# Computed substitutions in an 81-residue minibinder against a four helix bundle protein

Target, four helix bundle protein from the Microgenomates group (possibly one domain of it): MTIYHKKLASGDWKQLSFLEQMAHIGSEVIRAVNWKERNKAIADKALERALELIDLTRNTDRTVSQLRELCRVRELLIDFYFGFGNYISSKEEWEKYFYQVTYAAQLKRQK

Starting minibinder: MKRFSDYSYEELLEEVQNGKPSFFDSIFAFREYLISNNSPNSKKVSKEDRELARAMFKEAFGEDDFSDEEIDELIFSIASQ

The predicted pose of the binder on its target:
């Protein structure tokens, strides 16, 4: 667990909005998918960090719809990353999804 | 098996109407459909399509803090980039 994740596990993570949590998850997901074909060690560590953040988010008081979105993202991420072939997606689709999540999180912070 | 972008308009509408979790990539397919059939300017998107896109965003993230105008900007103006 990184120093960043250790601080978040101490309780700071629960204070973030769901969009902010998803934006942090997205940062690690994008790193994992960008490095998947370039450096497996870097990509695997980023995936591990993303899954840790997803687990922390599941333990936050979130609505049923938010938890469904999170669980769906985790299911599709694992399928894409390990090549299980149950779903079809691309690196570009993952980048677009999390770009929008991050933009929404930034707008929410400005309110 | 469907790609994220392979959802039809009817399939997206069904997901919203049934209250099922909406995968945010379904909105990407919807946005790409709307861009290809309309101007990238969100003002030209039909009222029904705007309402569908807003419902999908709200369902996926449970966000009450955004006005309809802000959601339209998030969904439609980014697609032109």
């Amino acid at each position: 667990m990184t120093i960043y994740h250790k601080k978040l596990a101490s309780g700071d993570w629960k204070q973030l909005s769901f969009l902010e949590q998803m934006a942090h998850i997205g940062s690690e997901v994008i790193r994992a998918v960008n490095w998947k074909e370039r450096n497996k060690a870097i990509a695997d560590k980023a995936l591990e960090r993303a899954l840790e953040l997803i687990d922390l988010t599941r333990n936050t008081d979130r609505t049923v719809s938010q938890l469904r979105e999170l669980c769906r993202v985790r299911e599709l991420l694992i399928d894409f990353y390990f090549g299980f072939g149950n779903y079809i997606s691309s690196k570009e689709e993952w980048e677009k999804y999390f770009y929008q999540v991050t933009y929404a999180a930034q707008l929410k912070r400005q309110k | 098996m469907k790609r994220f972008s392979d959802y039809s308009y009817e399939e997206l509408l069904e997901e919203v109407q049934n209250g099922k979790p909406s995968f945010f990539d379904s909105i990407f397919a919807f946005r790409e459909y709307l861009i290809s059939n309309n101007s990238p300017n969100s003002k030209k998107v039909s009222k029904e399509d705007r309402e569908l896109a807003r419902a999908m965003f709200k369902e996926a993230f449970g966000e009450d803090d955004f006005s309809d105008e802000e959601i339209d900007e998030l969904i439609f103006s980014i697609a032109s980039q």

The structures and all effects on binding described here were computed; none was measured.

## The loop after helix 3, and helices 2 and 4

The first step made one substitution in the starting design, which served as the reference: phenylalanine 66 to glutamine. Upon this change, the complex with the target was predicted to form less readily, and the reference was kept. Residue 66 of the binder lay in the loop between helices 3 and 4. Neither design had a reliably predicted binding pose, so no contact could be compared. The substitution replaced a large, nonpolar aromatic ring with a polar amide, and lost hydrophobic surface may account for the result.

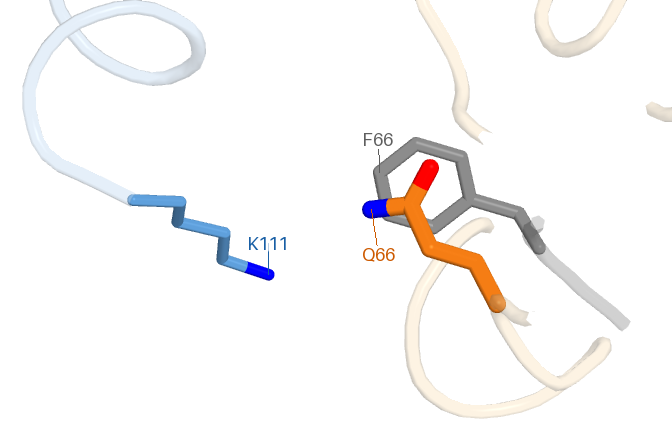
Phenylalanine 66 to glutamine, with the old side chain in gray, the new one in orange and target residue Lys111 in blue; the old binder is laid onto the new pose. In every panel, a dashed line is a polar contact in that particular model; the text counts only contacts that most of the models share.

The next step changed aspartate 25 to tyrosine, in helix 2 of the binder. The variant binds the target about equally, probably, and the reference stayed as it was. The substitution removed a negative charge and added a bulky aromatic ring. The pose was again too uncertain to show what either side chain touched. The result suggests that the charge at this position was not essential.

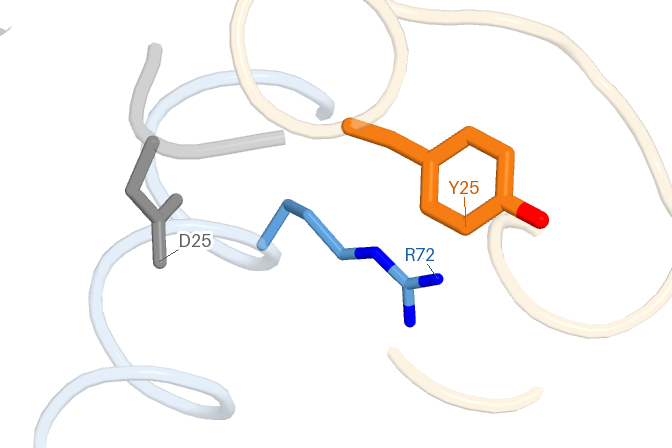
Aspartate 25 to tyrosine, shown with target residue Arg72, the old binder laid onto the new pose.

Three tyrosines were then introduced together: phenylalanine 23 to tyrosine and arginine 31 to tyrosine in helix 2, and leucine 74 to tyrosine in helix 4. The triple variant's predicted affinity for the target decreased, and none of the three was carried forward. The set added a hydroxyl to one ring, removed a positive charge and exchanged an aliphatic side chain for a larger aromatic one. Without a dependable pose or the single variants, the loss could not be assigned to any one of them.

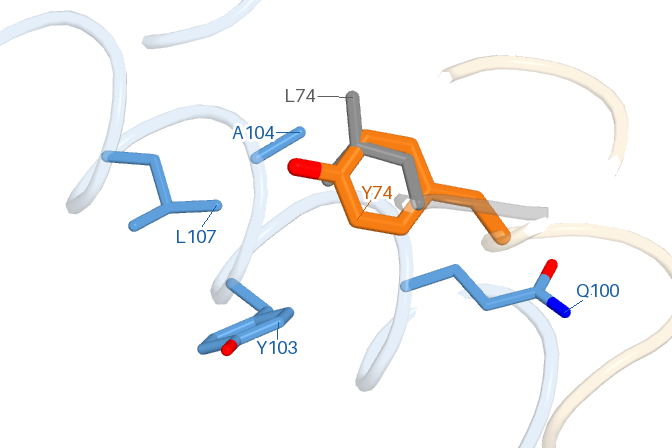
Leucine 74 to tyrosine, shown with target residues Gln100, Tyr103, Ala104 and Leu107.

## The end of helix 3 and the loop that follows

The loop position was revisited with phenylalanine 66 to histidine. Upon this substitution, the complex was again predicted to form less readily, and the reference kept its phenylalanine. Histidine is aromatic but smaller and more polar, so a ring alone may not have sufficed here. No trustworthy contacts were available to test that inference.

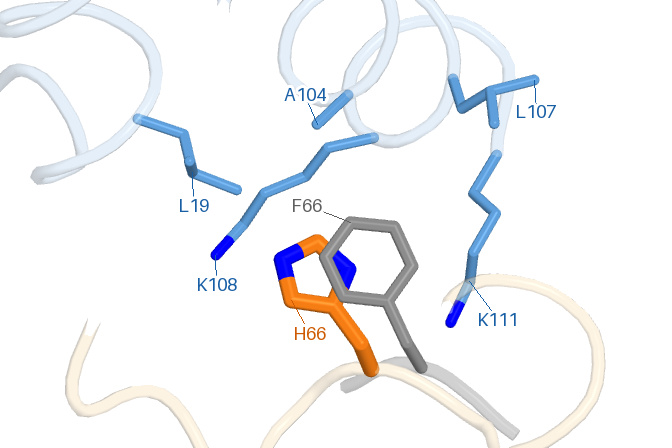
Phenylalanine 66 to histidine, shown with target residues Leu19, Ala104, Leu107, Lys108 and Lys111.

Phenylalanine 61 to methionine followed, near the end of helix 3. The variant binds the target about equally, probably, and was not adopted. Both side chains are large and nonpolar, which may be why the exchange was tolerated. The modelled poses were not secure enough to show whether the same target residues were covered.

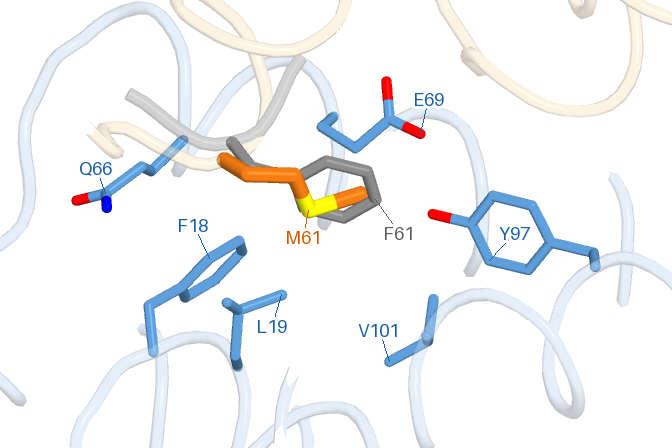
Phenylalanine 61 to methionine, shown with target residues Phe18, Leu19, Gln66, Glu69, Tyr97 and Val101.

The same stretch was then altered at three neighboring positions: phenylalanine 61 to leucine, glycine 62 to leucine and glutamate 63 to aspartate. The triple variant's predicted affinity decreased, and the reference was retained. The first substitution shortened a nonpolar side chain, the second put bulk where there had been no side chain, and the third kept the negative charge on a shorter one. The separate effects remained unresolved, and the uncertain pose offered no help.

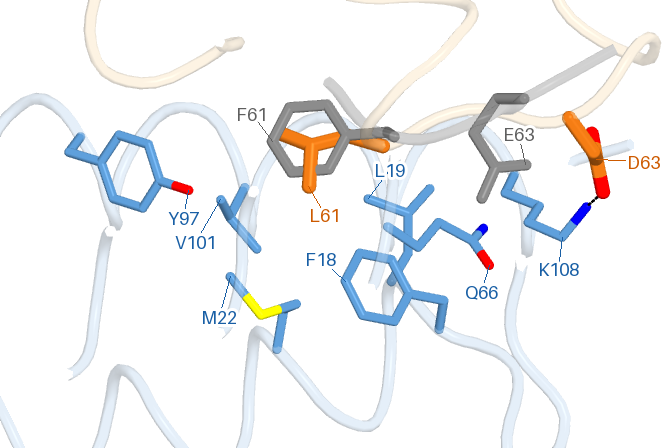
Phenylalanine 61 to leucine and glutamate 63 to aspartate, shown with target residues Phe18, Leu19, Met22, Gln66, Tyr97, Val101 and Lys108.

A single substitution, glutamate 63 to alanine, came next, in the loop just after helix 3. Upon this change, the complex was predicted to form about as readily, and the reference was not replaced. Alanine removed both the charge and most of the side chain. Although no contact could be read with confidence, the result suggests that neither was indispensable.

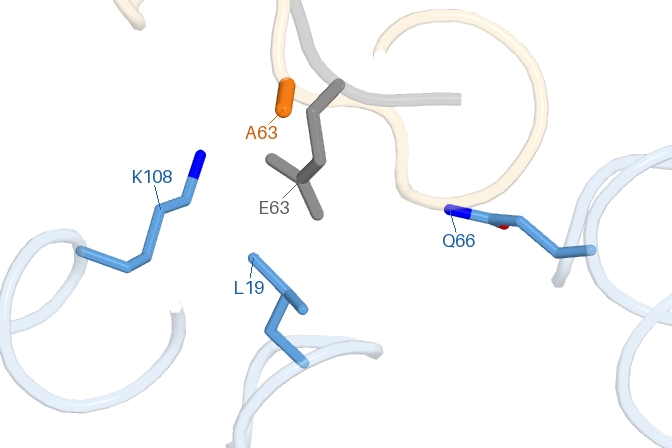
Glutamate 63 to alanine, shown with target residues Leu19, Gln66 and Lys108.

At the same position, glutamate 63 to tyrosine was tried. The variant binds the target worse, probably, and glutamate was kept. Tyrosine, like alanine, lacks the charge but is far larger, so its bulk is a more likely problem than the lost charge. This remained an inference, since the pose was poorly defined.

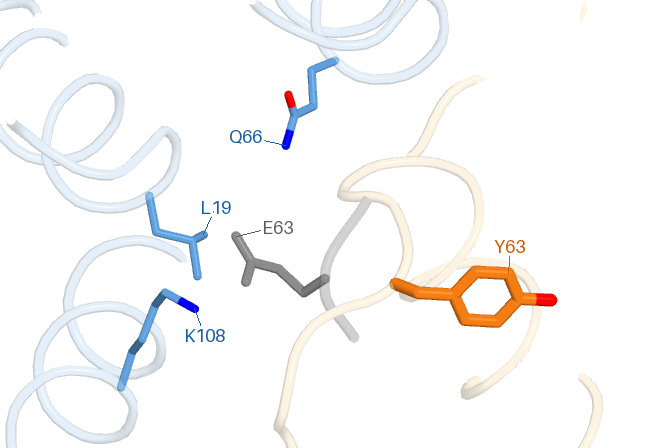
Glutamate 63 to tyrosine, shown with target residues Leu19, Gln66 and Lys108.

## Helix 4 and the neighboring loop

The following step placed a polar side chain in helix 4, with leucine 74 to glutamine. The variant's predicted affinity for the target decreased, and leucine was retained. Glutamine is close to leucine in size but polar, which suggests that position 74 favored a nonpolar side chain. The contacts themselves could not be established.

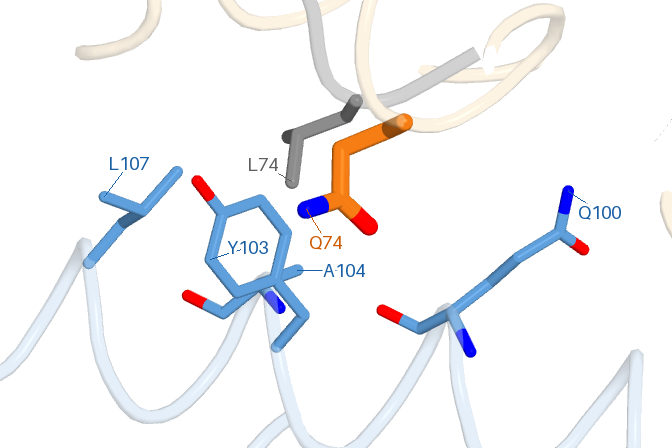
Leucine 74 to glutamine, shown with target residues Gln100, Tyr103, Ala104 and Leu107.

Phenylalanine 66 to aspartate returned to the loop. Upon this substitution, the complex was predicted to form less readily, and the reference was unchanged. Aspartate is small and negatively charged, and it supplies none of the ring's nonpolar surface. Glutamine and histidine shared that shortfall in part, though no reliable pose showed what the ring had covered.

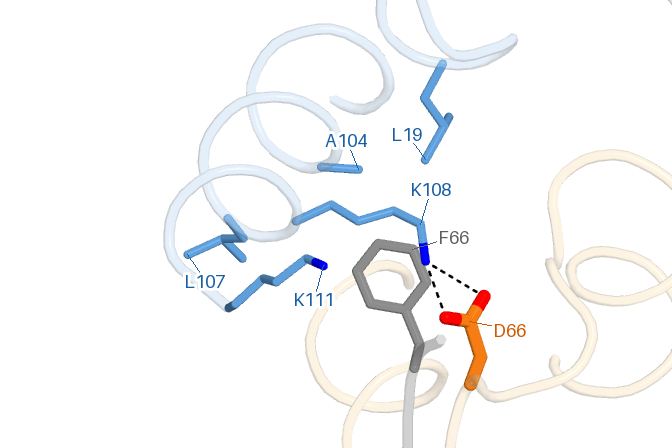
Phenylalanine 66 to aspartate, shown with target residues Leu19, Ala104, Leu107, Lys108 and Lys111.

Farther along helix 4, isoleucine 78 to glutamine was examined. The variant binds the target about equally, probably, and was not carried forward. Here a nonpolar side chain gave way to a polar one without a clear penalty, so position 78 may have been less dependent on hydrophobic surface than position 74. Contacts were again unresolved.

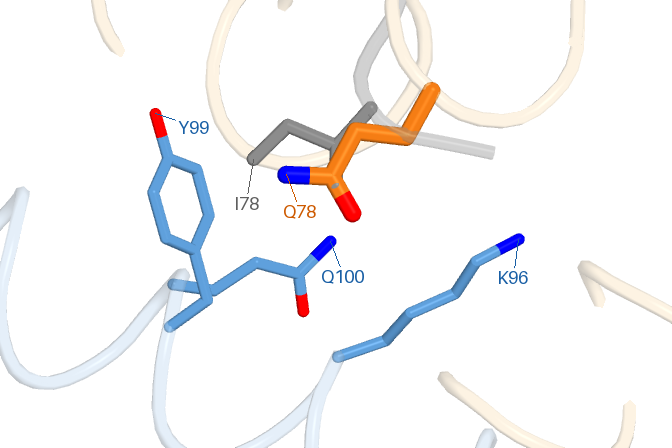
Isoleucine 78 to glutamine, shown with target residues Lys96, Tyr99 and Gln100, the old binder laid onto the new pose.

Glutamate 63 to phenylalanine then tested a second aromatic ring in the loop. The variant's predicted affinity decreased, and glutamate remained in the reference. Because phenylalanine lacks tyrosine's hydroxyl, that group was probably not the main difficulty; the bulky ring was common to both. No firm contacts were available to confirm this.

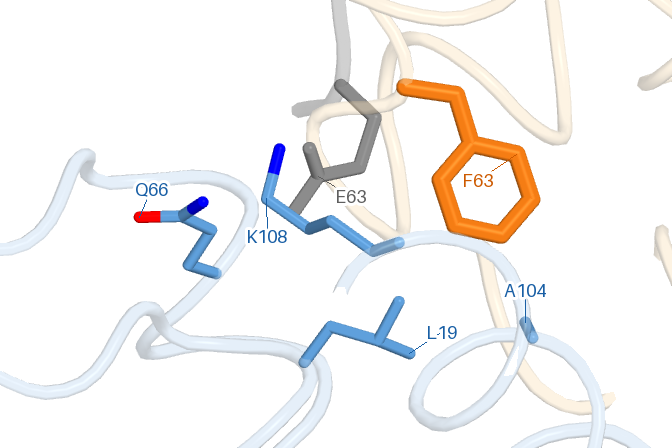
Glutamate 63 to phenylalanine, shown with target residues Leu19, Gln66, Ala104 and Lys108.

## The N-terminus

The next substitution lay at the very start of the binder chain: methionine 1 to serine. Upon this change, the complex was predicted to form far more readily, and the variant became the new reference. It also had a well-defined predicted pose, which its predecessor had lacked. Yet Ser1 itself made no lasting contact with the target, so direct contacts did not explain the gain.

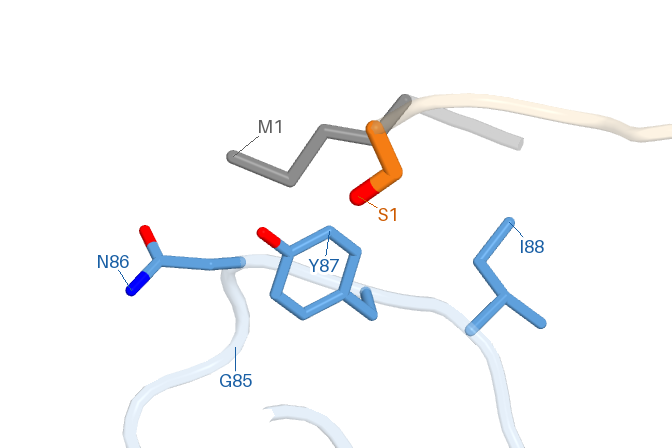
Methionine 1 to serine, shown with target residues Gly85, Asn86, Tyr87 and Ile88.

## Helices 2 and 3, and the C-terminus

With Ser1 in place, three phenylalanines were replaced together: phenylalanine 24 to leucine and phenylalanine 28 to glutamine in helix 2, and phenylalanine 57 to arginine in helix 3. The triple variant binds the target far worse, probably, and the reference was kept. In that reference, Phe24 lay against the target's Leu76, Trp94 and Tyr97, while its backbone hydrogen-bonded to Glu69. Phe28 covered Glu93 and Lys96, and Phe57 met Ala104. The variant had no dependable pose in which to trace these contacts. Loss of aromatic surface may have contributed, but the share of each substitution was unknown.

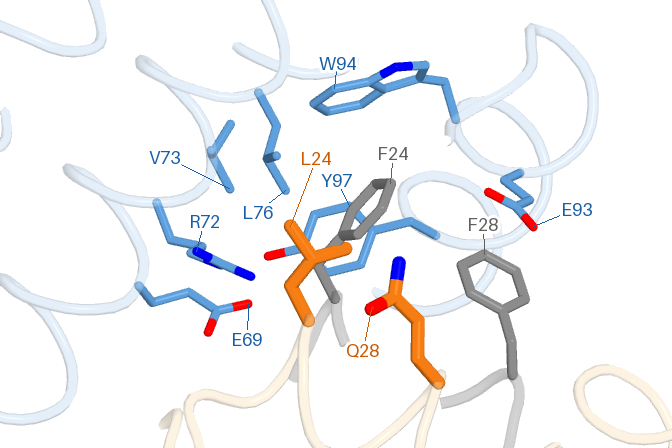
Phenylalanine 24 to leucine and phenylalanine 28 to glutamine, shown with target residues Glu69, Arg72, Val73, Leu76, Glu93, Trp94 and Tyr97.

Another triple variant combined phenylalanine 28 to methionine in helix 2, glutamate 59 to asparagine in helix 3 and glutamine 81 to asparagine at the C-terminus. Its predicted affinity for the target increased, and all three substitutions were carried forward with Ser1. Met28 still lay against the target's Lys96 but no longer against Glu93. Asn59 kept the backbone hydrogen bond to Ser65 but gave up the salt bridge that Glu59 had formed with Arg68. Asn81 kept its backbone hydrogen bond to Lys96 and its contact with Tyr99, while losing side-chain packing against Lys96. The listed contacts thus became fewer, and they did not explain the gain or show which substitution produced it.

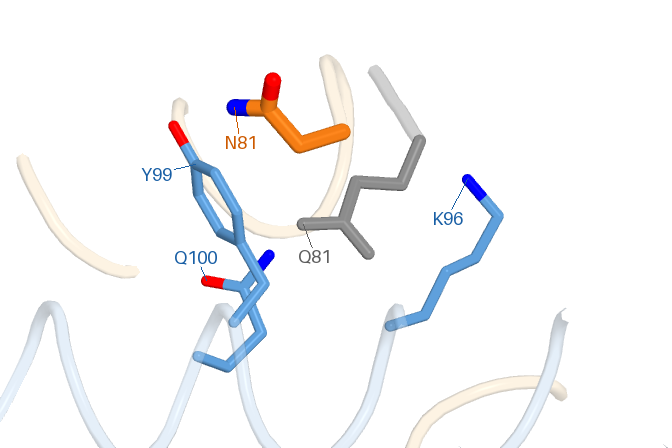
Glutamine 81 to asparagine, shown with target residues Lys96, Tyr99 and Gln100.

From this new reference, isoleucine 35 to lysine in helix 2, asparagine 59 to histidine in helix 3 and glutamate 63 to leucine in the following loop were introduced together. Upon these changes, the complex was predicted to form far less readily, and the reference stood. Ile35 had made no lasting contact with the target. Asn59 had offered its backbone hydrogen bond to Ser65, and Glu63 had touched Leu19 and formed a salt bridge with Lys108. The variant's pose was not reliable enough to follow these contacts. The lost salt bridge was an unlikely sole cause, since alanine at position 63 had earlier been tolerated, and the substitutions were not separated.

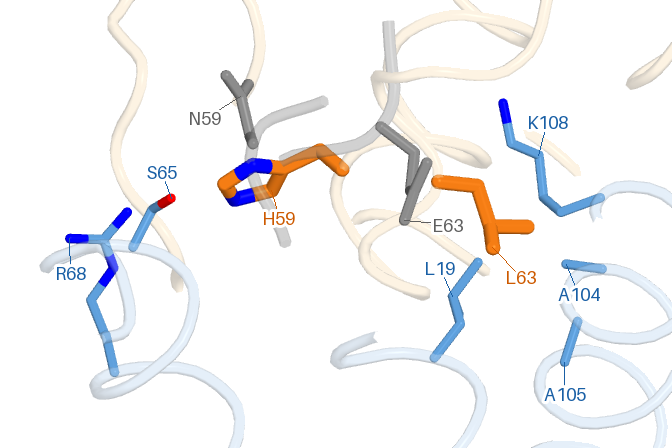
Asparagine 59 to histidine and glutamate 63 to leucine, shown with target residues Leu19, Ser65, Arg68, Ala104, Ala105 and Lys108, the variant laid onto the earlier design's pose.

## The complete interface

The best design overall carried serine 1, methionine 28, asparagine 59 and asparagine 81. It was predicted to bind far better than the starting design, with a confidently modelled interface.

Final minibinder: SKRFSDYSYEELLEEVQNGKPSFFDSIMAFREYLISNNSPNSKKVSKEDRELARAMFKNAFGEDDFSDEEIDELIFSIASN

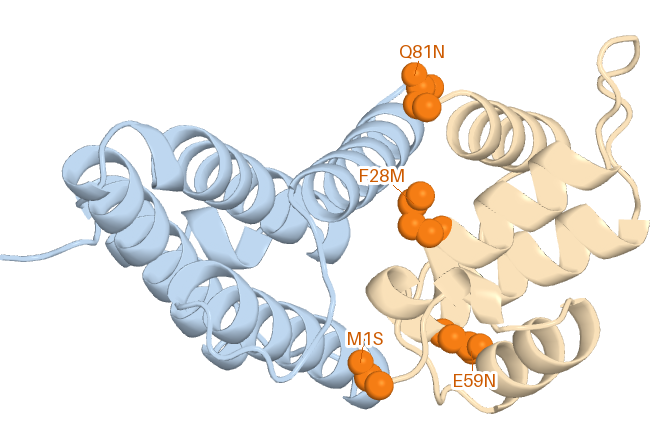
The whole final complex, with the target in pale blue, the binder in pale orange and the side chains that differ from the start as orange spheres.

## What this target wants from a binder

The predictions favored a nonpolar core built from binder helices 2, 3 and 4. In the final model, Phe24 lay against the target's Leu76, Trp94 and Tyr97, and Phe61 against Phe18, Leu19 and Val101. Leu74 met Tyr103, Ala104 and Leu107. Position 61 accepted methionine as well as phenylalanine. Position 74 favored leucine over glutamine; tyrosine there was tried only in a losing combination. Replacing Phe24 was likewise tested only alongside other changes, so its importance was likely but unproven.

At the edge, Phe66 rested against Lys108. Glutamine, histidine and aspartate were each predicted to be worse there, which favored a large, nonpolar ring. Glu63 paired with the same lysine, yet alanine did about as well, whereas tyrosine and phenylalanine did not. Bulky aromatics were therefore best avoided at position 63, while the charge appeared optional. Asp25 paired with Arg72, but tyrosine was also tolerated, and position 78 accepted either isoleucine or glutamine.

These single substitutions were tested before a reliable pose existed, so linking their outcomes to the final contacts remains tentative. The gain with Ser1 showed that a residue without lasting target contacts can still matter in prediction. Methionine 28, asparagine 59 and asparagine 81 were favored as a set, with no evidence for ranking them individually.